Designing a helical minibinder against MJ0290

A tryptophan, with a tyrosine and several lysines nearby, marks a largely helical patch on MJ0290, an uncharacterized protein from Methanocaldococcus jannaschii. We follow a 70-residue, three-helix minibinder against this target, comparing each variant with the parent, the best design so far. All structures and outcomes here are computed predictions, untested by experiment.

Target sequence: MKCISKQGEIKELIKNGKINDVLQLIEEDTLLLEEIYGFLKSDDIQLKITCLAILGNLYLKGKVQITQLIKHLEEVLLENDKDAILNALLILKEIPEVYQEDLLKRIILKYIGKDIKDCEDDKDKSTLPSVKRDKIMIIFEILKAVKNKELKKTKIMYAANLDWKTFRNYIGYLLDNEFIRKTDGVYTLTPKGELLLEKIEEVFRLIYPDK

Starting binder: QSLLEEARSALVEQVRRVKTGEITLDQMYEMEDKIMNLFEELYGDDEEVMEALWRIFKRGVREVERWRRQ

The two are predicted to dock like this:
Amino acid sequence: MKCISKQGEIKELIKNGKINDVLQLIEEDTLLLEEIYGFLKSDDIQLKITCLAILGNLYLKGKVQITQLIKHLEEVLLENDKDAILNALLILKEIPEVYQEDLLKRIILKYIGKDIKDCEDDKDKSTLPSVKRDKIMIIFEILKAVKNKELKKTKIMYAANLDWKTFRNYIGYLLDNEFIRKTDGVYTLTPKGELLLEKIEEVFRLIYPDK
Amino acid sequence: QSLLEEARSALVEQVRRVKTGEITLDQMYEMEDKIMNLFEELYGDDEEVMEALWRIFKRGVREVERWRRQ
């Protein structure tokens, strides 16, 4: 039996997908948790994701306290690694809701660069007008909004005056038919989408000749 | 509910920062998009929550636009 160290053994077990073996080792020697915490800071995204899953599993087994789990989830959620963030959110769904809300509040505050001075909560009851539009008008406004632009979902929703349900349904249709393209959360108009926009504009010119 | 209240508080602060010039309106949109992405991952199937969040954001942008006209 030739083990270099317990750290090397854990890393090799993770690389070979032997997650249950790692869990057993840590249950036998909880000092090995420090190795998992170290790997959570790794630039190796697959190692980080696997260690998040190990940490979540150990929490469910009562071997990791919720405060330690939350600390590490928070650190990962503040990083710019999309895959690590998504996996941290999956683990977040497994903890009691009160802790989920507290952590997400802290994340929201850090996104805006506020260092925890509470702002007063102002319940604004203002409602926005909503007028039903036909499908062609909605499609037109989305395509026009993204023409010669690179927009994220909220800017599209503002420009085309969409509620969430309408945005989700129409953006899905436009993506599926390749009228628009999404890359890293940014939407752009495809050549097929430019052609569609041009044809809609031609139809509108016939219907509304003064415009 | 409690998370929506925190998002509302965050938006009030974002609006204040736009008014003082600490951030631009485009930076406010980017922050809103990050919060929307977070809510979509957690509550995307809950249309009521997502619509409530969107109403909060629209109110904030309307406030900035009204302020700019003064």

At the start, binder helices 2 and 3 lie across the patch, while helix 1 touches the target between Leu104 and Lys114. Substitutions are always in the binder, and residues numbered above 70 always belong to the target.

1. Glu51Trp replaces a helix 3 glutamate that hydrogen-bonds to the backbone of target Trp164 and Lys165, close to the negatively charged Asp163. Applied to the parent, it is predicted to be roughly binding-neutral and is not kept. The binder shifts, and the tryptophan finds no stable contact. Relief of charge repulsion may offset the lost hydrogen bonds.

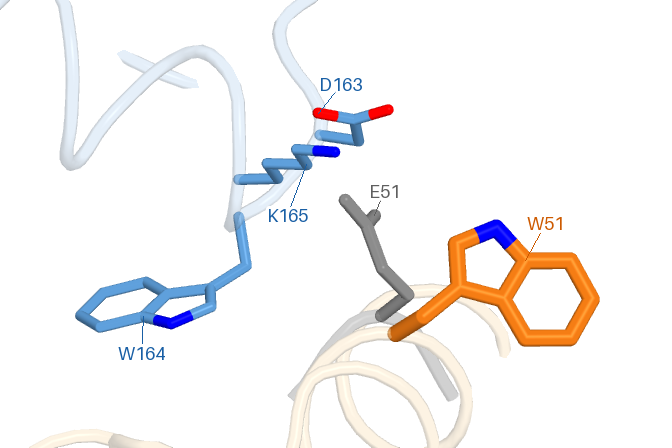
Glu51Trp beside target Asp163, Trp164 and Lys165, with the old side chain gray, the new one orange and target residues blue. Dashes in these pictures mark polar contacts in a single prediction; the text follows the consensus of the predictions, so the two can differ.

2. Tyr43Ile changes a helix 2 residue that only grazes target Leu104. Once it is in the sequence, predicted affinity will probably be lower, so the parent stays. Isoleucine rests on target Leu89, and helix 1 rearranges its contacts as the binder moves. That repositioning may cost more than the new contact provides.

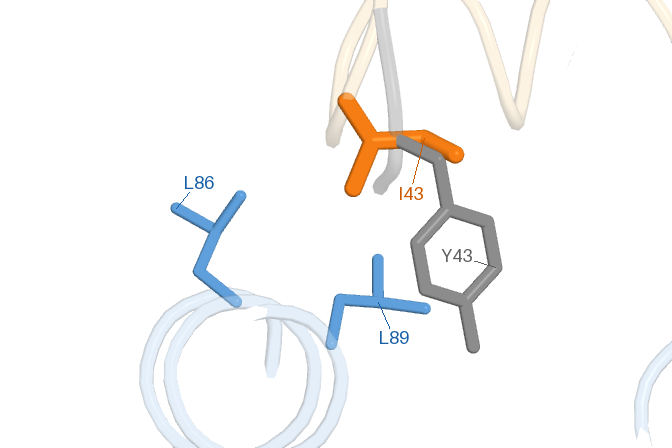
Tyr43Ile near target Leu86 and Leu89, with the old binder superimposed on the new pose.

3. Tyr29Phe+Asp33Glu alters helix 2, where the tyrosine lies against target Lys155 and Tyr158, and the aspartate against Lys152 and Thr154. The pair greatly increases the binder's predicted affinity and is carried forward. Phe29 adds contact with Thr154, while Glu33 forms a salt bridge with Lys153 and hydrogen-bonds to the side chain and backbone of Thr154. Binder Arg62 and Glu65 also pick up Tyr158. Glutamate's extra methylene plausibly supplies reach that aspartate lacks, although this variant cannot divide the credit.

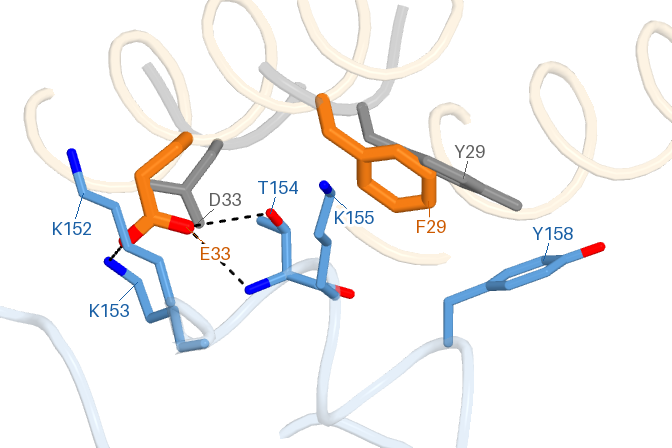
Tyr29Phe+Asp33Glu with target Lys152, Lys153, Thr154, Lys155 and Tyr158.

4. Met36Leu+Glu47Met replaces a helix 2 methionine touching target Lys153, Thr154, Met157 and Trp164, and a helix 3 glutamate touching Lys165. Applied to the parent, the pair is predicted to disfavor binding and is dropped. Met47 extends its contacts to Trp164 and Arg168, but Leu36 misses Met157. Either substitution could be responsible.

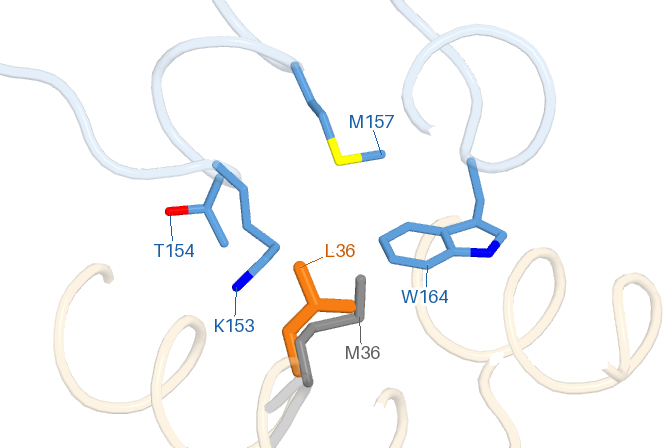
The Met36Leu part of the pair, with target Lys153, Thr154, Met157 and Trp164.

5. Met36Leu alone changes that same methionine, nestled among target Lys153, Thr154, Met157 and Trp164. With it in the sequence, affinity is expected to be lower, and Met36 stays. Contact with Met157 again disappears, as does that between binder Phe29 and target Thr154. Shorter, branched leucine seems to fit less well than flexible methionine, which could account for variant 4.

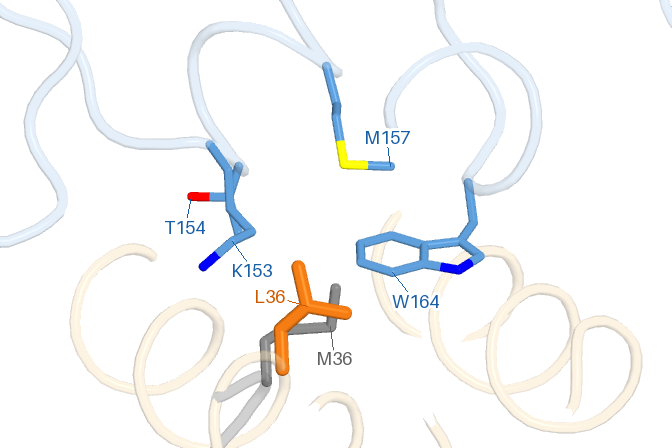
Met36Leu alone, with target Lys153, Thr154, Met157 and Trp164.

6. Leu11Asn makes a helix 1 position polar, where leucine has no lasting contact with the target. The change slightly increases computed affinity, giving a new parent. Asparagine has no stable partner either, but the binder shifts and helix 1 loses contacts with target Leu104, Lys105 and Ile112. The contacts do not explain the gain.

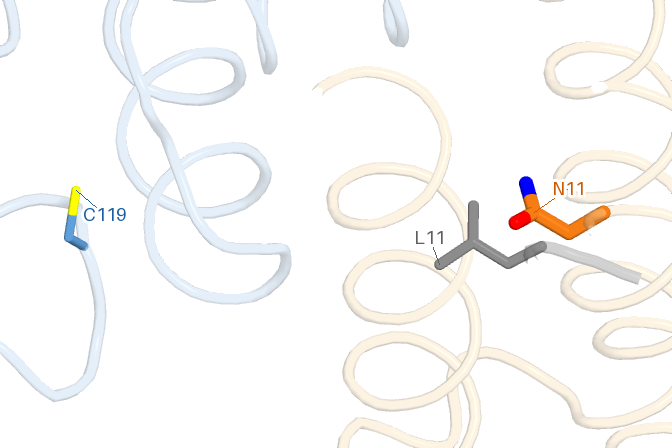
Leu11Asn, shown with target Cys119.

7. Glu32Ala shortens a helix 2 side chain resting on target Thr154. Applied to the parent, it slightly favors predicted binding and is retained. Alanine only brushes Thr154, but the pose adjusts and binder Glu40 regains the salt bridge it initially had with target Lys153. The smaller side chain may let the helix settle more comfortably.

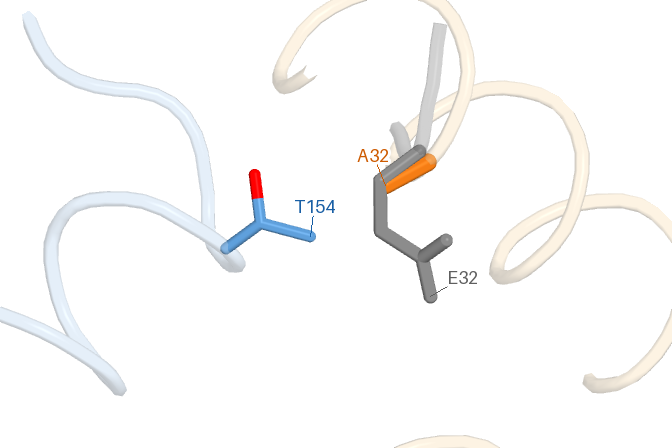
Glu32Ala beside target Thr154.

8. Glu51Leu+Glu65Val replaces two helix 3 glutamates: Glu51 hydrogen-bonds to the backbone of target Trp164 and Lys165, and Glu65 to Tyr158. Once both substitutions are present, modelled affinity is lower, so neither is kept. Leu51 still touches Asp163 and Trp164, Val65 scarcely reaches Tyr158, and neither side chain can hydrogen-bond. Binder Lys58 also leaves Tyr158. Since variant 1 tolerates losing Glu51, suspicion falls on position 65, though that substitution is not isolated.

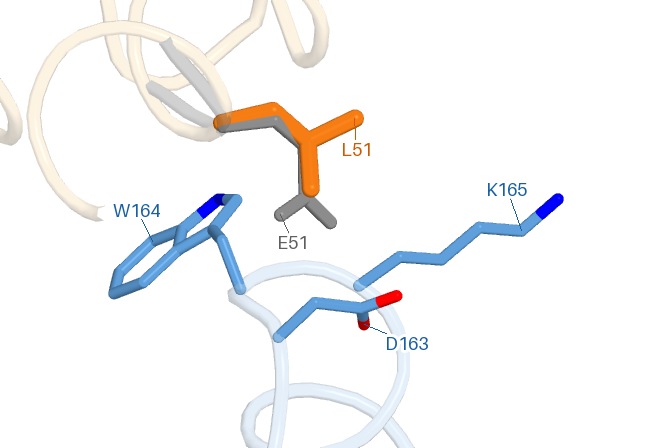
Glu51Leu with target Asp163, Trp164 and Lys165, the old binder superimposed on the new pose.

9. Glu30Asp shortens a helix 2 residue that forms a salt bridge with target Lys152. The change hardly alters predicted affinity, and the parent stands. Aspartate loses the bridge, while contacts appear on helix 1. This ion pair may be worth little, as is common when water competes for the charges.

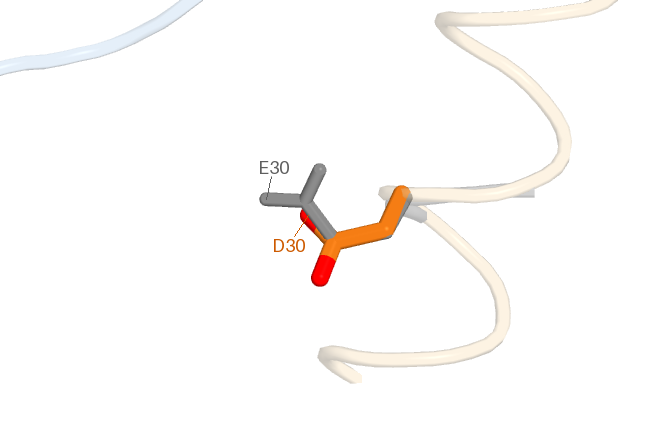
Glu30Asp, with the old binder superimposed on the new pose and no target residue near enough to draw.

10. Phe29Tyr restores the hydroxyl to a ring lying against target Thr154, Lys155 and Tyr158. Applied to the parent, it is predicted to disfavor binding and is discarded. Tyrosine keeps Thr154 and Lys155 but, in this parent, loses Tyr158. The polar hydroxyl may be awkward to accommodate, suggesting that phenylalanine contributes to the gain in variant 3.

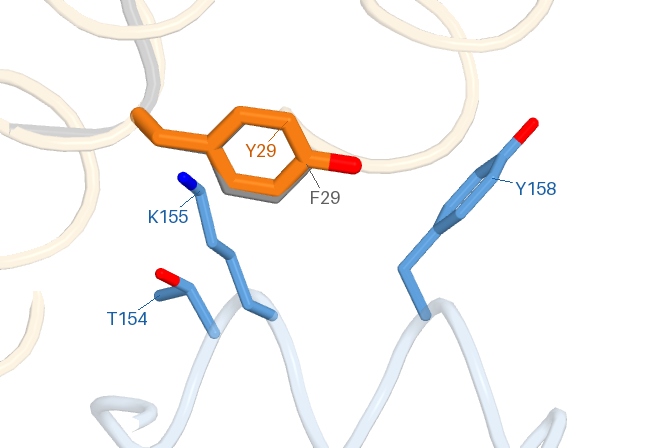
Phe29Tyr with target Thr154, Lys155 and Tyr158, the old binder superimposed on the new pose.

11. Glu47Met, now alone, replaces the glutamate that touches target Lys165. With it in place, expected affinity is essentially unchanged, and Glu47 stays. Methionine spreads across Trp164, Lys165 and Arg168, but the binder shifts and its Glu30 parts from target Lys152. The added packing apparently brings no net benefit.

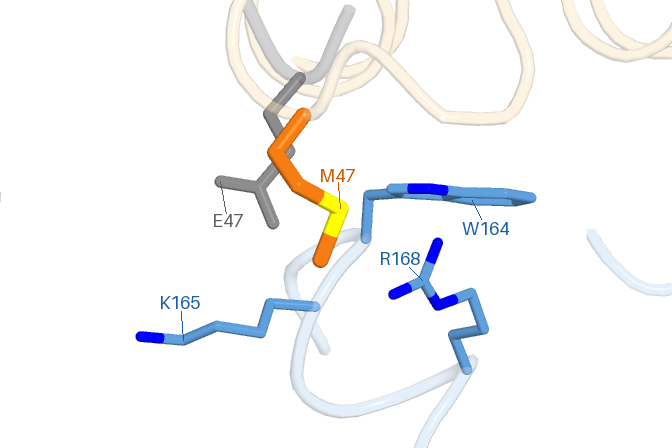
Glu47Met with target Trp164, Lys165 and Arg168.

12. Asp26Ala+Met50Trp changes a helix 2 aspartate paired with target Lys155 and a helix 3 methionine resting on Trp164. Together they sharply decrease predicted affinity and are dropped. The binder can no longer be placed reliably, so its new contacts are unknown. A lost salt bridge, crowding against Trp164, or both could be the cause.

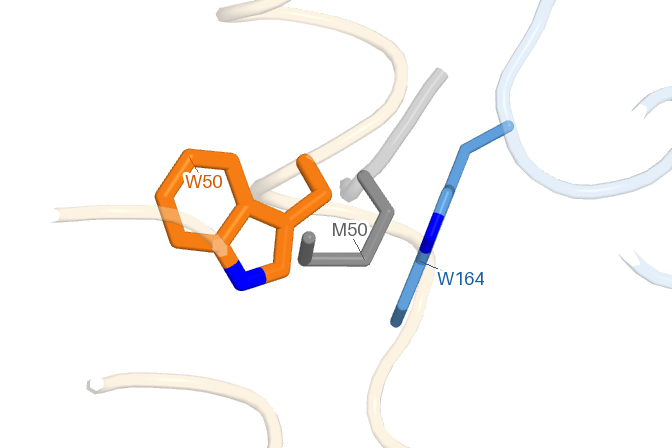
Met50Trp beside target Trp164, with the old binder superimposed on the new pose.

13. Glu33His replaces the glutamate that touches target Lys152, pairs with Lys153 and hydrogen-bonds to Thr154. Applied to the parent, it disfavors modelled binding and is not kept. In the shifted pose, histidine retains only the Lys152 contact. A mostly neutral ring probably cannot stand in for a carboxylate that both matches a charge and accepts hydrogen bonds.

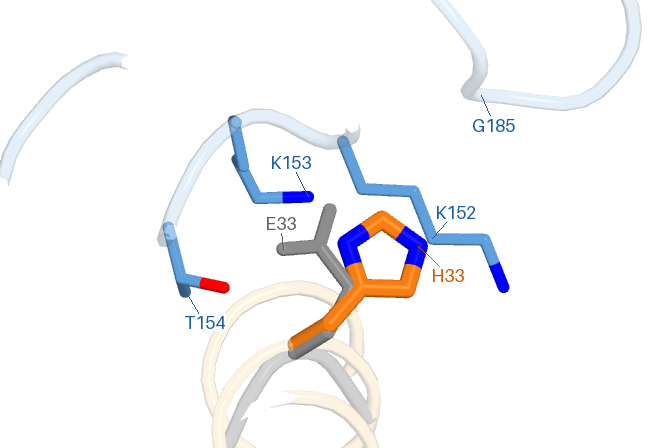
Glu33His with target Lys152, Lys153, Thr154 and Gly185, the old binder superimposed on the new pose.

14. Phe29Ser+Arg62Met replaces the ring against target Thr154, Lys155 and Tyr158, and a helix 3 arginine also touching Tyr158. Once both are in the sequence, predicted affinity is far lower, and the parent stays. Serine only skims Thr154 and Lys155, whereas Met62 keeps Tyr158 and adds Leu128. Loss of the ring's packing is the likelier cause, though neither substitution is tested alone.

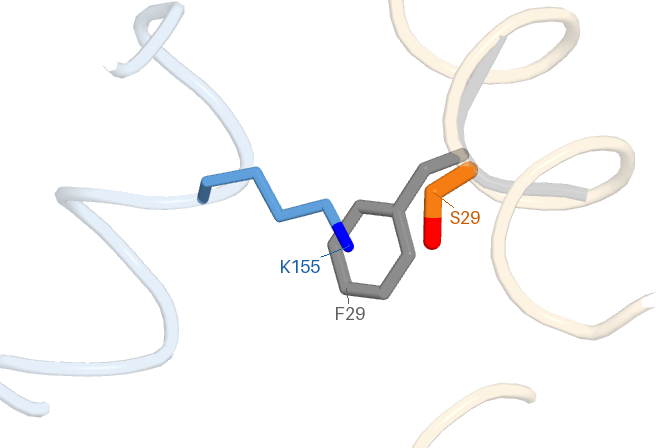
Phe29Ser beside target Lys155, with the old binder superimposed on the new pose.

15. Glu47Pro+Ile56Val alters helix 3, where the glutamate touches target Lys165 and the isoleucine has no consistent target partner. The pair leaves computed affinity about the same and is not adopted. Proline grazes Trp164, valine makes no stable contact, and binder Glu30 and Glu40 lose their salt bridges. Proline may be tolerated because it sits near the start of the helix.

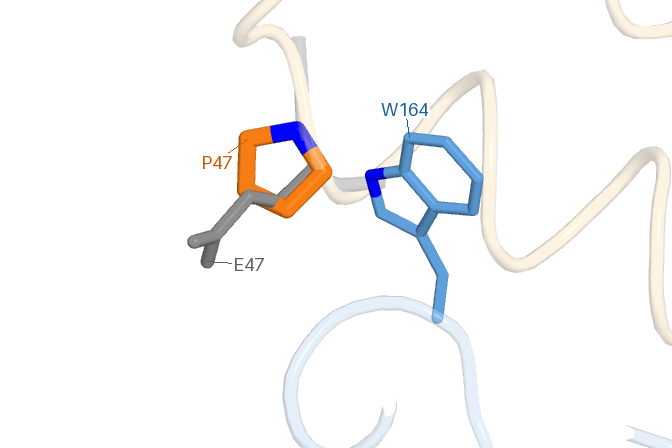
Glu47Pro beside target Trp164, with the old binder superimposed on the new pose.

The best design overall is variant 7, carrying Leu11Asn+Tyr29Phe+Glu32Ala+Asp33Glu. It is predicted to bind far better than the starting binder, through a confidently modelled interface on helices 2 and 3.

Final binder: QSLLEEARSANVEQVRRVKTGEITLDQMFEMAEKIMNLFEELYGDDEEVMEALWRIFKRGVREVERWRRQ

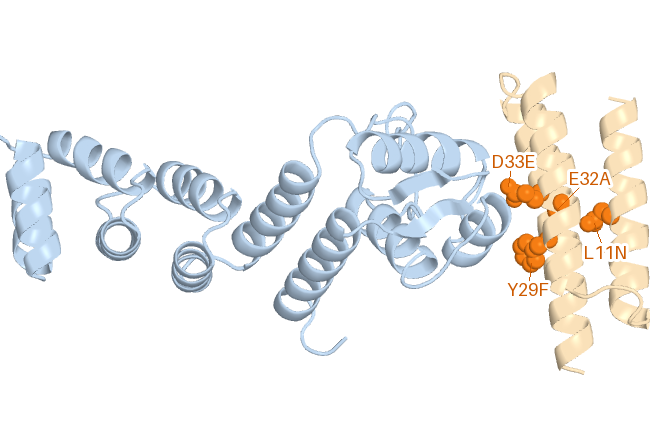
The final complex, with the target pale blue, the binder pale orange and side chains that differ from the start as orange spheres.

For this target, the predictions favor a binder whose helix 2 combines nonpolar packing with a well-placed acid. The clearest preferences are phenylalanine at position 29 against target Thr154, Lys155 and Tyr158, glutamate at 33 to engage Lys153 and Thr154, and flexible methionine at 36 beside Trp164. Tyrosine at 29, histidine at 33 and leucine at 36 each lower predicted affinity.

Paired substitutions give less direct support for keeping binder Asp26 opposite target Lys155, Met50 against Trp164 and Glu65 hydrogen-bonded to Tyr158. The combinations most strongly disfavored are Asp26Ala+Met50Trp and Phe29Ser+Arg62Met. Binder Trp54, Lys58 and Val61 also surround target Tyr158, but are never varied. Positions 30 and 47 appear tolerant, and the predictions slightly favor asparagine at 11 and a small alanine at 32. They give no reward for simply adding hydrophobic bulk at 47 or 51.